# Mutating a nanobody against a bacterial sensory rhodopsin transducer

The surface this nanobody covers on its target, a bacterial sensory rhodopsin transducer, spans several strands and neighboring loops, mixing nonpolar and charged side chains. Every structure and binding outcome here is computed, not measured.

Target sequence: MRPRSAGVGATTWVVADGYIPPRSSGPEPEMTSHDSICMLNAGDTGARVLVRVYFTDREPAGPFVLSIPARRAFHQRINDLHDPERIPVGTDYCLVVTSDVPIVVQHTRLDSRQEANALMSTIAFPVSPQELPGFPPGLSRG

Starting nanobody: DVQLQASGGGSVQAGGSLRLSCVASQNIDDFDYMGWYRQVPGSQRERVALILGDFSDIAGSVEGRFTISRDNAKNSIYLQMNNLKPEDSAVYYCRAKGIGAYWGQGTQVTVSS

Here is the predicted structure of the unmutated complex.
Amino acid sequence: MRPRSAGVGATTWVVADGYIPPRSSGPEPEMTSHDSICMLNAGDTGARVLVRVYFTDREPAGPFVLSIPARRAFHQRINDLHDPERIPVGTDYCLVVTSDVPIVVQHTRLDSRQEANALMSTIAFPVSPQELPGFPPGLSRG
Amino acid sequence: DVQLQASGGGSVQAGGSLRLSCVASQNIDDFDYMGWYRQVPGSQRERVALILGDFSDIAGSVEGRFTISRDNAKNSIYLQMNNLKPEDSAVYYCRAKGIGAYWGQGTQVTVSS
Repeated sequence: MRPRSAGVGATTWVVADGYIPPRSSGPEPEMTSHDSICMLNAGDTGARVLVRVYFTDREPAGPFVLSIPARRAFHQRINDLHDPERIPVGTDYCLVVTSDVPIVVQHTRLDSRQEANALMSTIAFPVSPQELPGFPPGLSRG
Repeated sequence: DVQLQASGGGSVQAGGSLRLSCVASQNIDDFDYMGWYRQVPGSQRERVALILGDFSDIAGSVEGRFTISRDNAKNSIYLQMNNLKPEDSAVYYCRAKGIGAYWGQGTQVTVSS
């Protein structure tokens, strides 16, 4: 049974697929190849969100800090993350998204390396804090 | 105009502890987040800890050794650094992020083996 919470969604989400295609075709910026997370904060409190990027061959990048106002959508291209560092293109990664209030997270990719574009999207996988206490490492909620 | 005053650096032997302080010129609840960064010569600044509301995060390289905390009444955040290692030697900077990003002047931490 899922715990009842004071909002829609969950506070930890994972995406087991991440990749920014290194080339694009078509008009910029809308046809620029990109990886993105799309988030909904349907609650009445602003969301403070941390994104961590896990690689196959190095330590994770981030956390990257995002804020989503109460009752707002927020779309973030992974290409555009830059604080504390940029995410390399052409590299496989996975995402962990944590929030101090419940949100809903979806992952979307546009691959425009060819004129016949490829698109994919999926809802992220929600993770219960009770199932994985201390995940992700380094995060504390007071 | 936002001012951040960092202090508490110094020299210690490996295994020792230091506590850094950063005092803001305004109520720290007004920022989106605050944090501690460090820089060795020739490298970019690296974030070691951040705090926002009751939410905090510690970088993997210092997890289990460093903790971040705040005292709203004193407009301050702190970095408690335990079990220090020579690779922790750096200039440590306090940062606050709101409308803009604001930095303290830095405080040197030197850990000798």

Numbering is sequential along each chain. Residues are the nanobody's unless labelled as the target's. Each round mutates the current lead, initially the starting nanobody, and only a higher-ranking variant replaces it.

## Round 1: Phe55Ser

Q: What happens when this CDR2 ring becomes a small polar group?

A: Computed binding goes down. Phe55 rests against target Leu50, Leu139 and Arg141, whereas the serine variant has no reliable placement. Serine probably cannot cover that largely nonpolar patch.

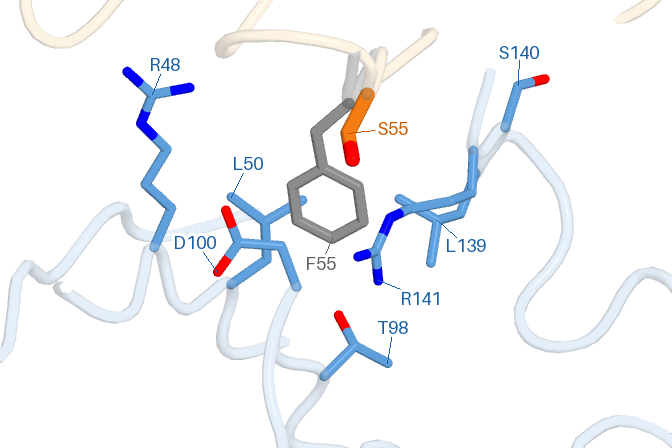
Phe55Ser overlaid on the earlier pose near target Leu50, Leu139 and Arg141, with the old side chain gray, the new orange and target residues blue. The close-ups each come from a single predicted structure, whose polar contacts are dashed; only those that persist from model to model count as bonds in the text.

## Round 2: Ser56Gln

Q: How does a longer polar side chain fare next door?

A: It ranks about level with the lead. Both residues hydrogen-bond to target Ser140 backbone to backbone, which may explain the tolerance. Elsewhere, Phe55 gains target Thr98, Glu63 loses some packing, and Asp54 approaches the like-charged target Asp100.

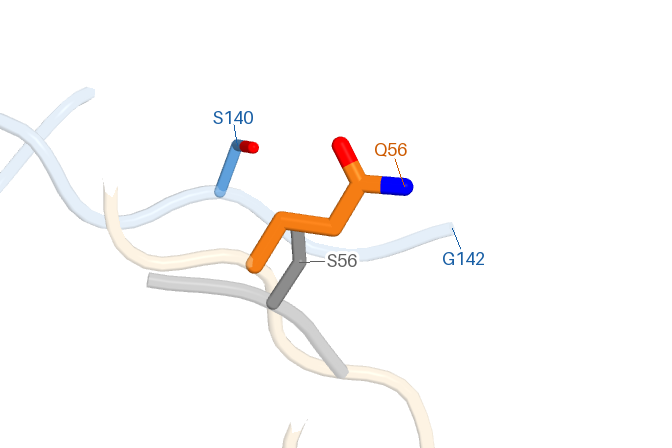
Ser56Gln beside target Ser140 and Gly142.

## Round 3: Ile58Pro

Q: What does proline do at this CDR2 position?

A: The variant ranks lower. Ile58 forms a backbone hydrogen bond with target Gly138; with proline, the binding geometry is uncertain. Proline's rigid ring and missing amide hydrogen could disrupt that pairing.

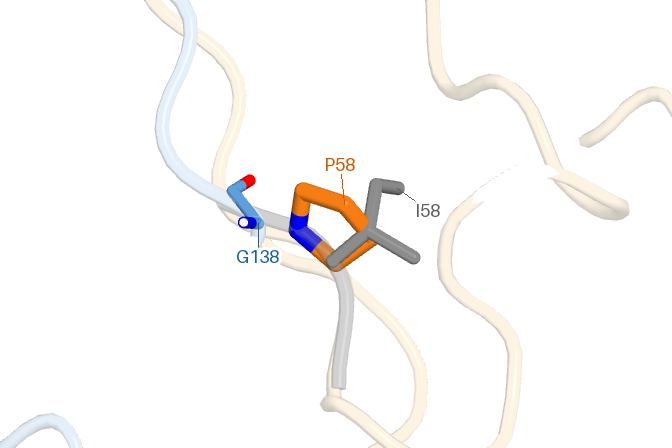
Ile58Pro overlaid on the earlier pose near target Gly138.

## Round 4: Asp57Ser

Q: What follows from removing this CDR2 charge?

A: The result is a poorer predicted binder. Asp57 forms a salt bridge with target Arg52 and touches target Pro63, while the variant cannot be placed confidently. Losing the bridge plausibly matters in this pose.

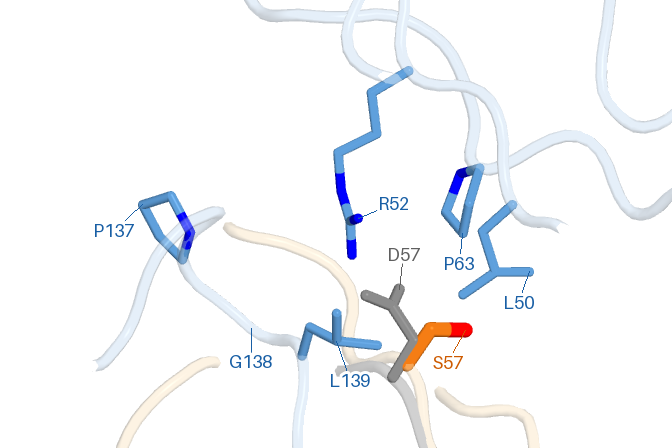
Asp57Ser overlaid on the earlier pose near target Arg52 and Pro63.

## Round 5: Asp32Ala/Tyr33Leu/Leu52Met/Ser56Arg

Q: How do these CDR1 and CDR2 mutations fare together?

A: They score below the lead, with no dependable pose. In the lead, Asp32 grazes target Arg48, Tyr33 meets target Val65, Leu52 contacts both, and Ser56 pairs with the target backbone. No single mutation can be blamed.

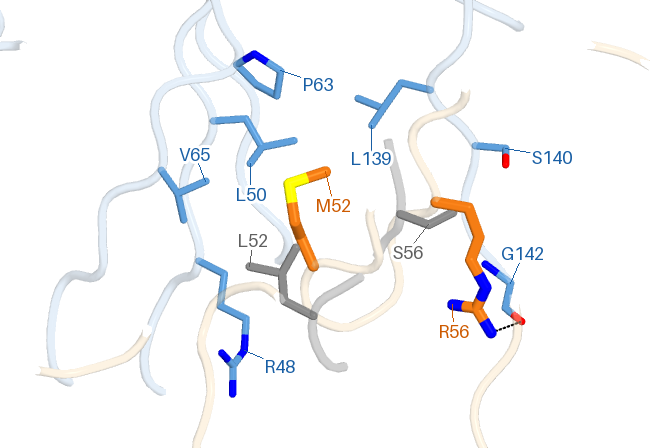
Leu52Met and Ser56Arg near target Arg48, Val65 and Ser140.

## Round 6: Ile58Tyr

Q: What about an aromatic ring at position 58?

A: Computed binding falls, and the pose is unresolved. Unlike proline, tyrosine could keep the backbone bond to target Gly138, so the contacts do not explain this loss.

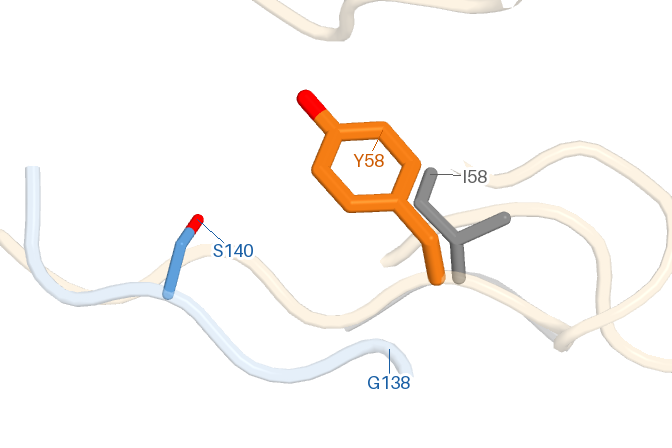
Ile58Tyr near target Gly138 and Ser140.

## Round 7: Leu52Arg/Gly53Asn/Phe55Asp/Arg95Tyr

Q: What comes of changing CDR2 and CDR3 together?

A: The variant ranks far lower and has no trustworthy pose. Charges replace the nonpolar Leu52 and Phe55, Gly53 gains bulk beside target Arg48, and Arg95's salt bridge to target Asp83 is removed. Any of these could contribute.

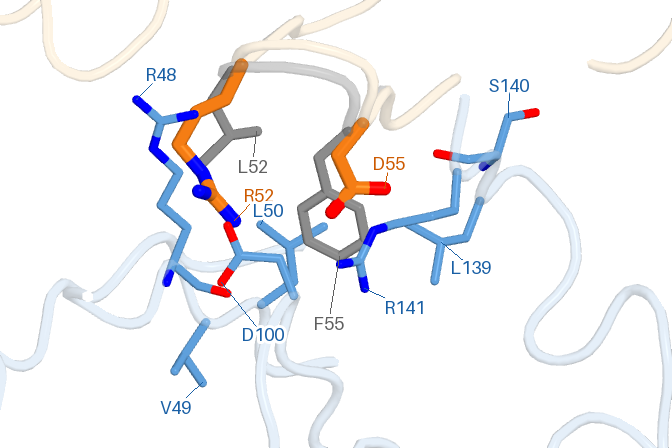
Phe55Asp and Leu52Arg overlaid on the earlier pose near target Arg48, Leu50 and Leu139.

## Round 8: Leu52Trp

Q: How does a larger hydrophobic residue fare here in CDR2?

A: It is computed to be strongly unfavorable. Leu52 fits against target Arg48 and Val65, but the tryptophan variant finds no clear placement. The double ring may be too bulky.

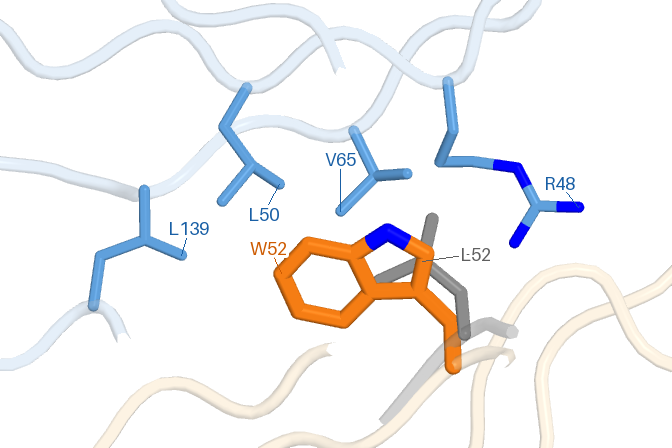
Leu52Trp near target Arg48 and Val65.

## Round 9: Tyr33Phe

Q: What happens when this CDR1 ring loses its hydroxyl?

A: Computed binding goes up, and this becomes the current lead. Both rings lie against target Val65, and Glu63 loses contact with target Pro137. The contacts reveal no clear cause, though a less polar ring may suit valine.

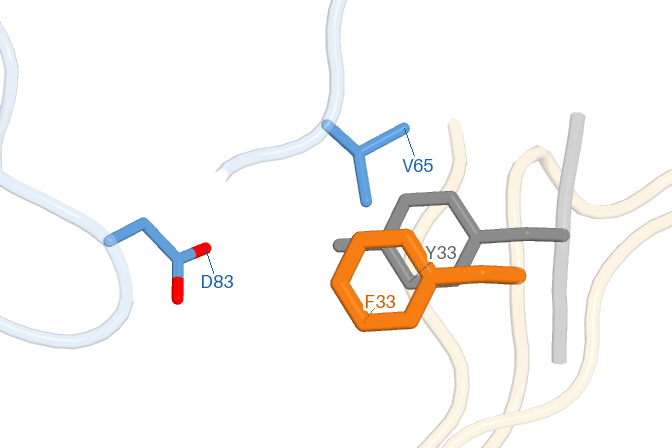
Tyr33Phe near target Val65 and Asp83.

## Round 10: Phe33Leu/Leu50Pro/Leu52Val/Asp57Leu

Q: How does this nonpolar set in CDR1 and CDR2 perform?

A: It scores far below the lead. Leu33 and Val52 still reach target Val65, but Pro50 has no stable contact, and Leu57 trades the salt bridge to target Arg52 for nonpolar packing. Phe55 loses target Leu50, among other contacts. A new hydrogen bond from Tyr37 to target Asp83 apparently cannot compensate.

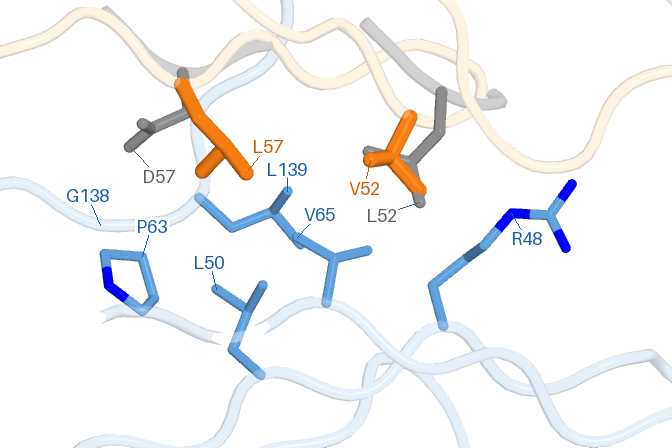
Asp57Leu and Leu52Val near target Leu50, Pro63 and Val65, with the old binder overlaid on the new pose.

## Round 11: Arg95Tyr

Q: What does this CDR3 mutation do alone?

A: Computed binding drops sharply, leaving no convincing pose. Neutral tyrosine cannot reproduce Arg95's salt bridge with target Asp83, suggesting that this charge pair is an anchor.

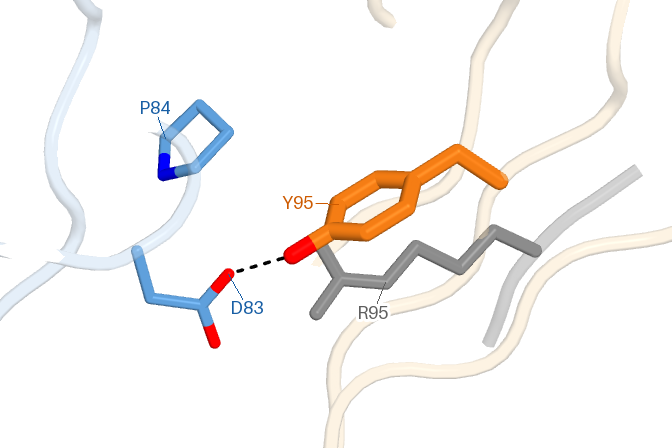
Arg95Tyr near target Asp83 and Pro84.

## Round 12: Gly53Asp

Q: What happens when this CDR2 glycine becomes acidic?

A: The variant is a much poorer predicted binder. Gly53 only brushes target Arg48, and although aspartate offers the opposite charge, no reliable pose emerges. This version of the loop may need glycine's smallness or flexibility.

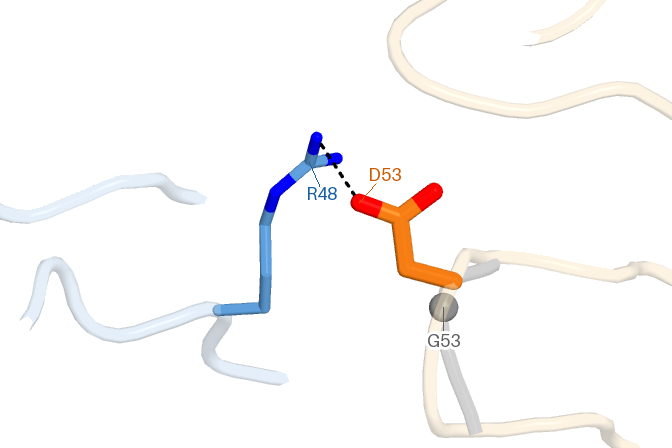
Gly53Asp beside target Arg48.

## Round 13: Leu50Gln

Q: How does a polar residue fare at CDR2 position 50?

A: It ranks much lower, with its placement uncertain. The nanobody's Leu50 lightly touches target Leu50, Pro63 and Val65. Glutamine may suit those nonpolar neighbors poorly or disturb the loop's support.

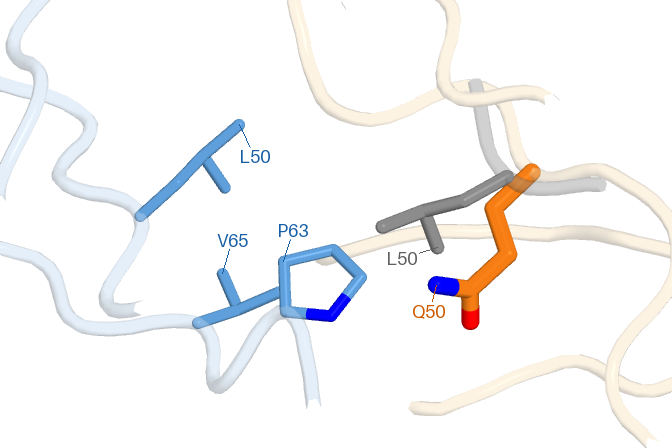
Leu50Gln near target Leu50, Pro63 and Val65.

## Round 14: Phe55Tyr

Q: What does adding a hydroxyl to this CDR2 ring do?

A: The variant scores above the current lead and replaces it. The ring keeps target Leu50 and Leu139, moves from target Arg141 toward Pro63 and Pro137, and hydrogen-bonds to target Arg52.

The pose shifts: Asp54 and Ser56 lose their backbone bonds to the target, while Asp32 hydrogen-bonds to target Ser67 and Tyr37 to target Asp83. The gain may reflect this whole rearrangement.

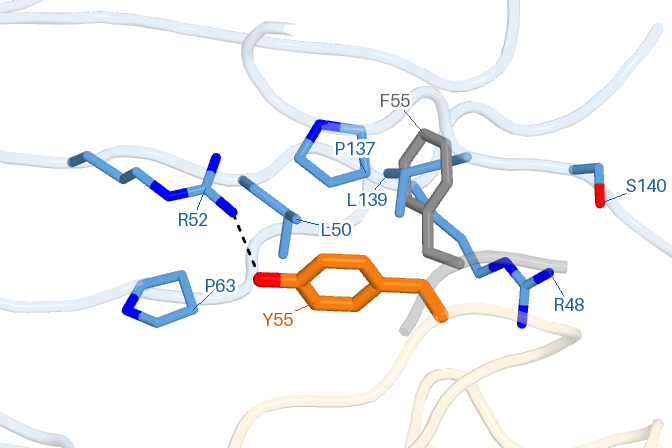
Phe55Tyr near target Leu50, Arg52, Pro63 and Leu139.

## Round 15: Phe31Asp/Leu52Phe/Tyr55Trp/Asp57Trp

Q: How do larger CDR2 rings fare alongside a CDR1 acid?

A: Computed binding is essentially unchanged, so the lead stays. Asp31 turns a glancing contact with target Arg48 into a salt bridge, and the rings pack more widely. The pose shifts again, restoring CDR2's backbone bonds but losing the hydrogen bonds to target Arg52 and Ser67 and Arg47's salt bridge to target Asp83. Gains and losses seem to cancel.

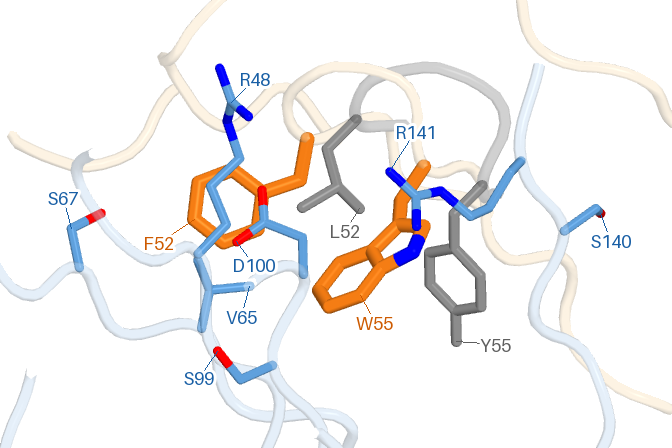
Tyr55Trp and Leu52Phe near target Arg48, Val65 and Arg141.

## Round 16: Gly53Asp/Ser56Thr/Asp57His/Ile99Glu

Q: What is the combined effect of these CDR2 and CDR3 mutations?

A: They are computed to be favorable, and all are carried forward. Asp53 forms a salt bridge with target Arg48, though Arg47 loses its bridge to target Asp83. His57 contacts target Pro63, as Asp57 did, and positions 56 and 99 have no lasting target contact before or after.

No mutation earns sole credit. Gly53Asp alone ranked far lower in round 12, so the shifted pose or its companions may now accommodate it. Asp57 had already lost its salt bridge, perhaps making it replaceable.

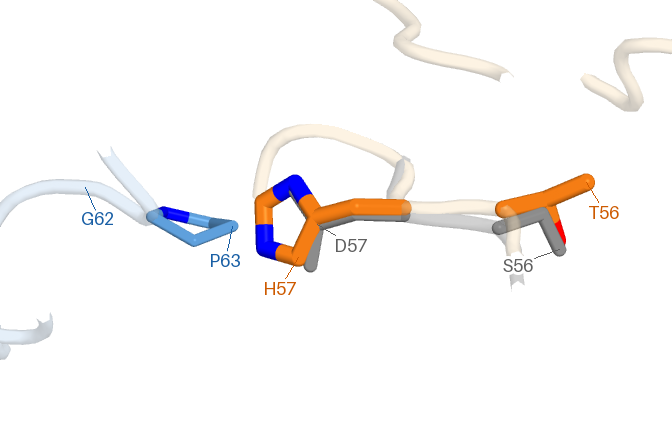
Asp57His and Ser56Thr near target Gly62 and Pro63.

## Round 17: Phe33Glu

Q: What happens when an acid replaces this CDR1 ring?

A: Computed binding goes down. Glu33 still touches target Val65 but sits near target Asp83, where like charges probably repel. Asp32 also loses its hydrogen bond to target Ser67.

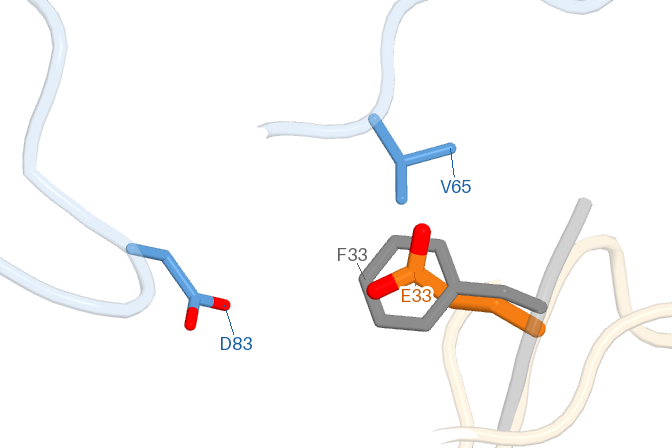
Phe33Glu near target Val65 and Asp83.

## Round 18: His57Arg

Q: How does a long, positive side chain fare at position 57?

A: It ranks far lower. His57 sits against target Pro63, whereas the arginine variant has no credible pose. Crowding or repulsion from target Arg52 may be responsible.

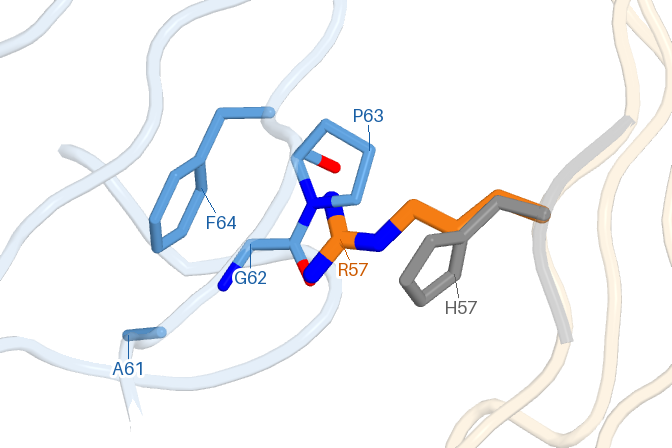
His57Arg overlaid on the earlier pose near target Gly62, Pro63 and Phe64.

## The final design

The best design comes from round 16 and carries Tyr33Phe/Gly53Asp/Phe55Tyr/Ser56Thr/Asp57His/Ile99Glu. It ranks far above the start, with a confidently predicted interface.

Final nanobody: DVQLQASGGGSVQAGGSLRLSCVASQNIDDFDFMGWYRQVPGSQRERVALILDDYTHIAGSVEGRFTISRDNAKNSIYLQMNNLKPEDSAVYYCRAKGEGAYWGQGTQVTVSS

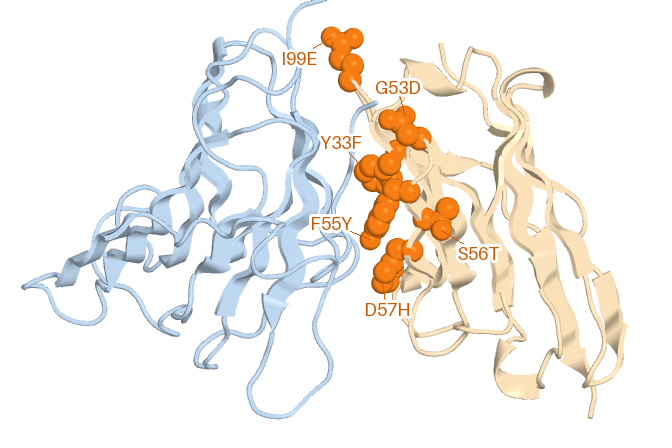
The final complex, with the target pale blue, the nanobody pale orange and mutated side chains as orange spheres.

## What this target wants

The predictions favor nonpolar cover of target Val65, Leu50 and Leu139, supplied by Phe33, leucines at 50 and 52, and an aromatic ring at 55. Tyrosine suits 55, where it also hydrogen-bonds to target Arg52.

Around that core, they favor Arg95 and Tyr37 facing target Asp83, Asp32 facing target Ser67, and His57 against target Pro63. Asp53 pairs with target Arg48, but is favored only alongside the later mutations.

They disfavor an acid at 33, glutamine at 50, tryptophan at 52, serine at 55, arginine at 57, proline or tyrosine at 58, and loss of the positive charge at 95.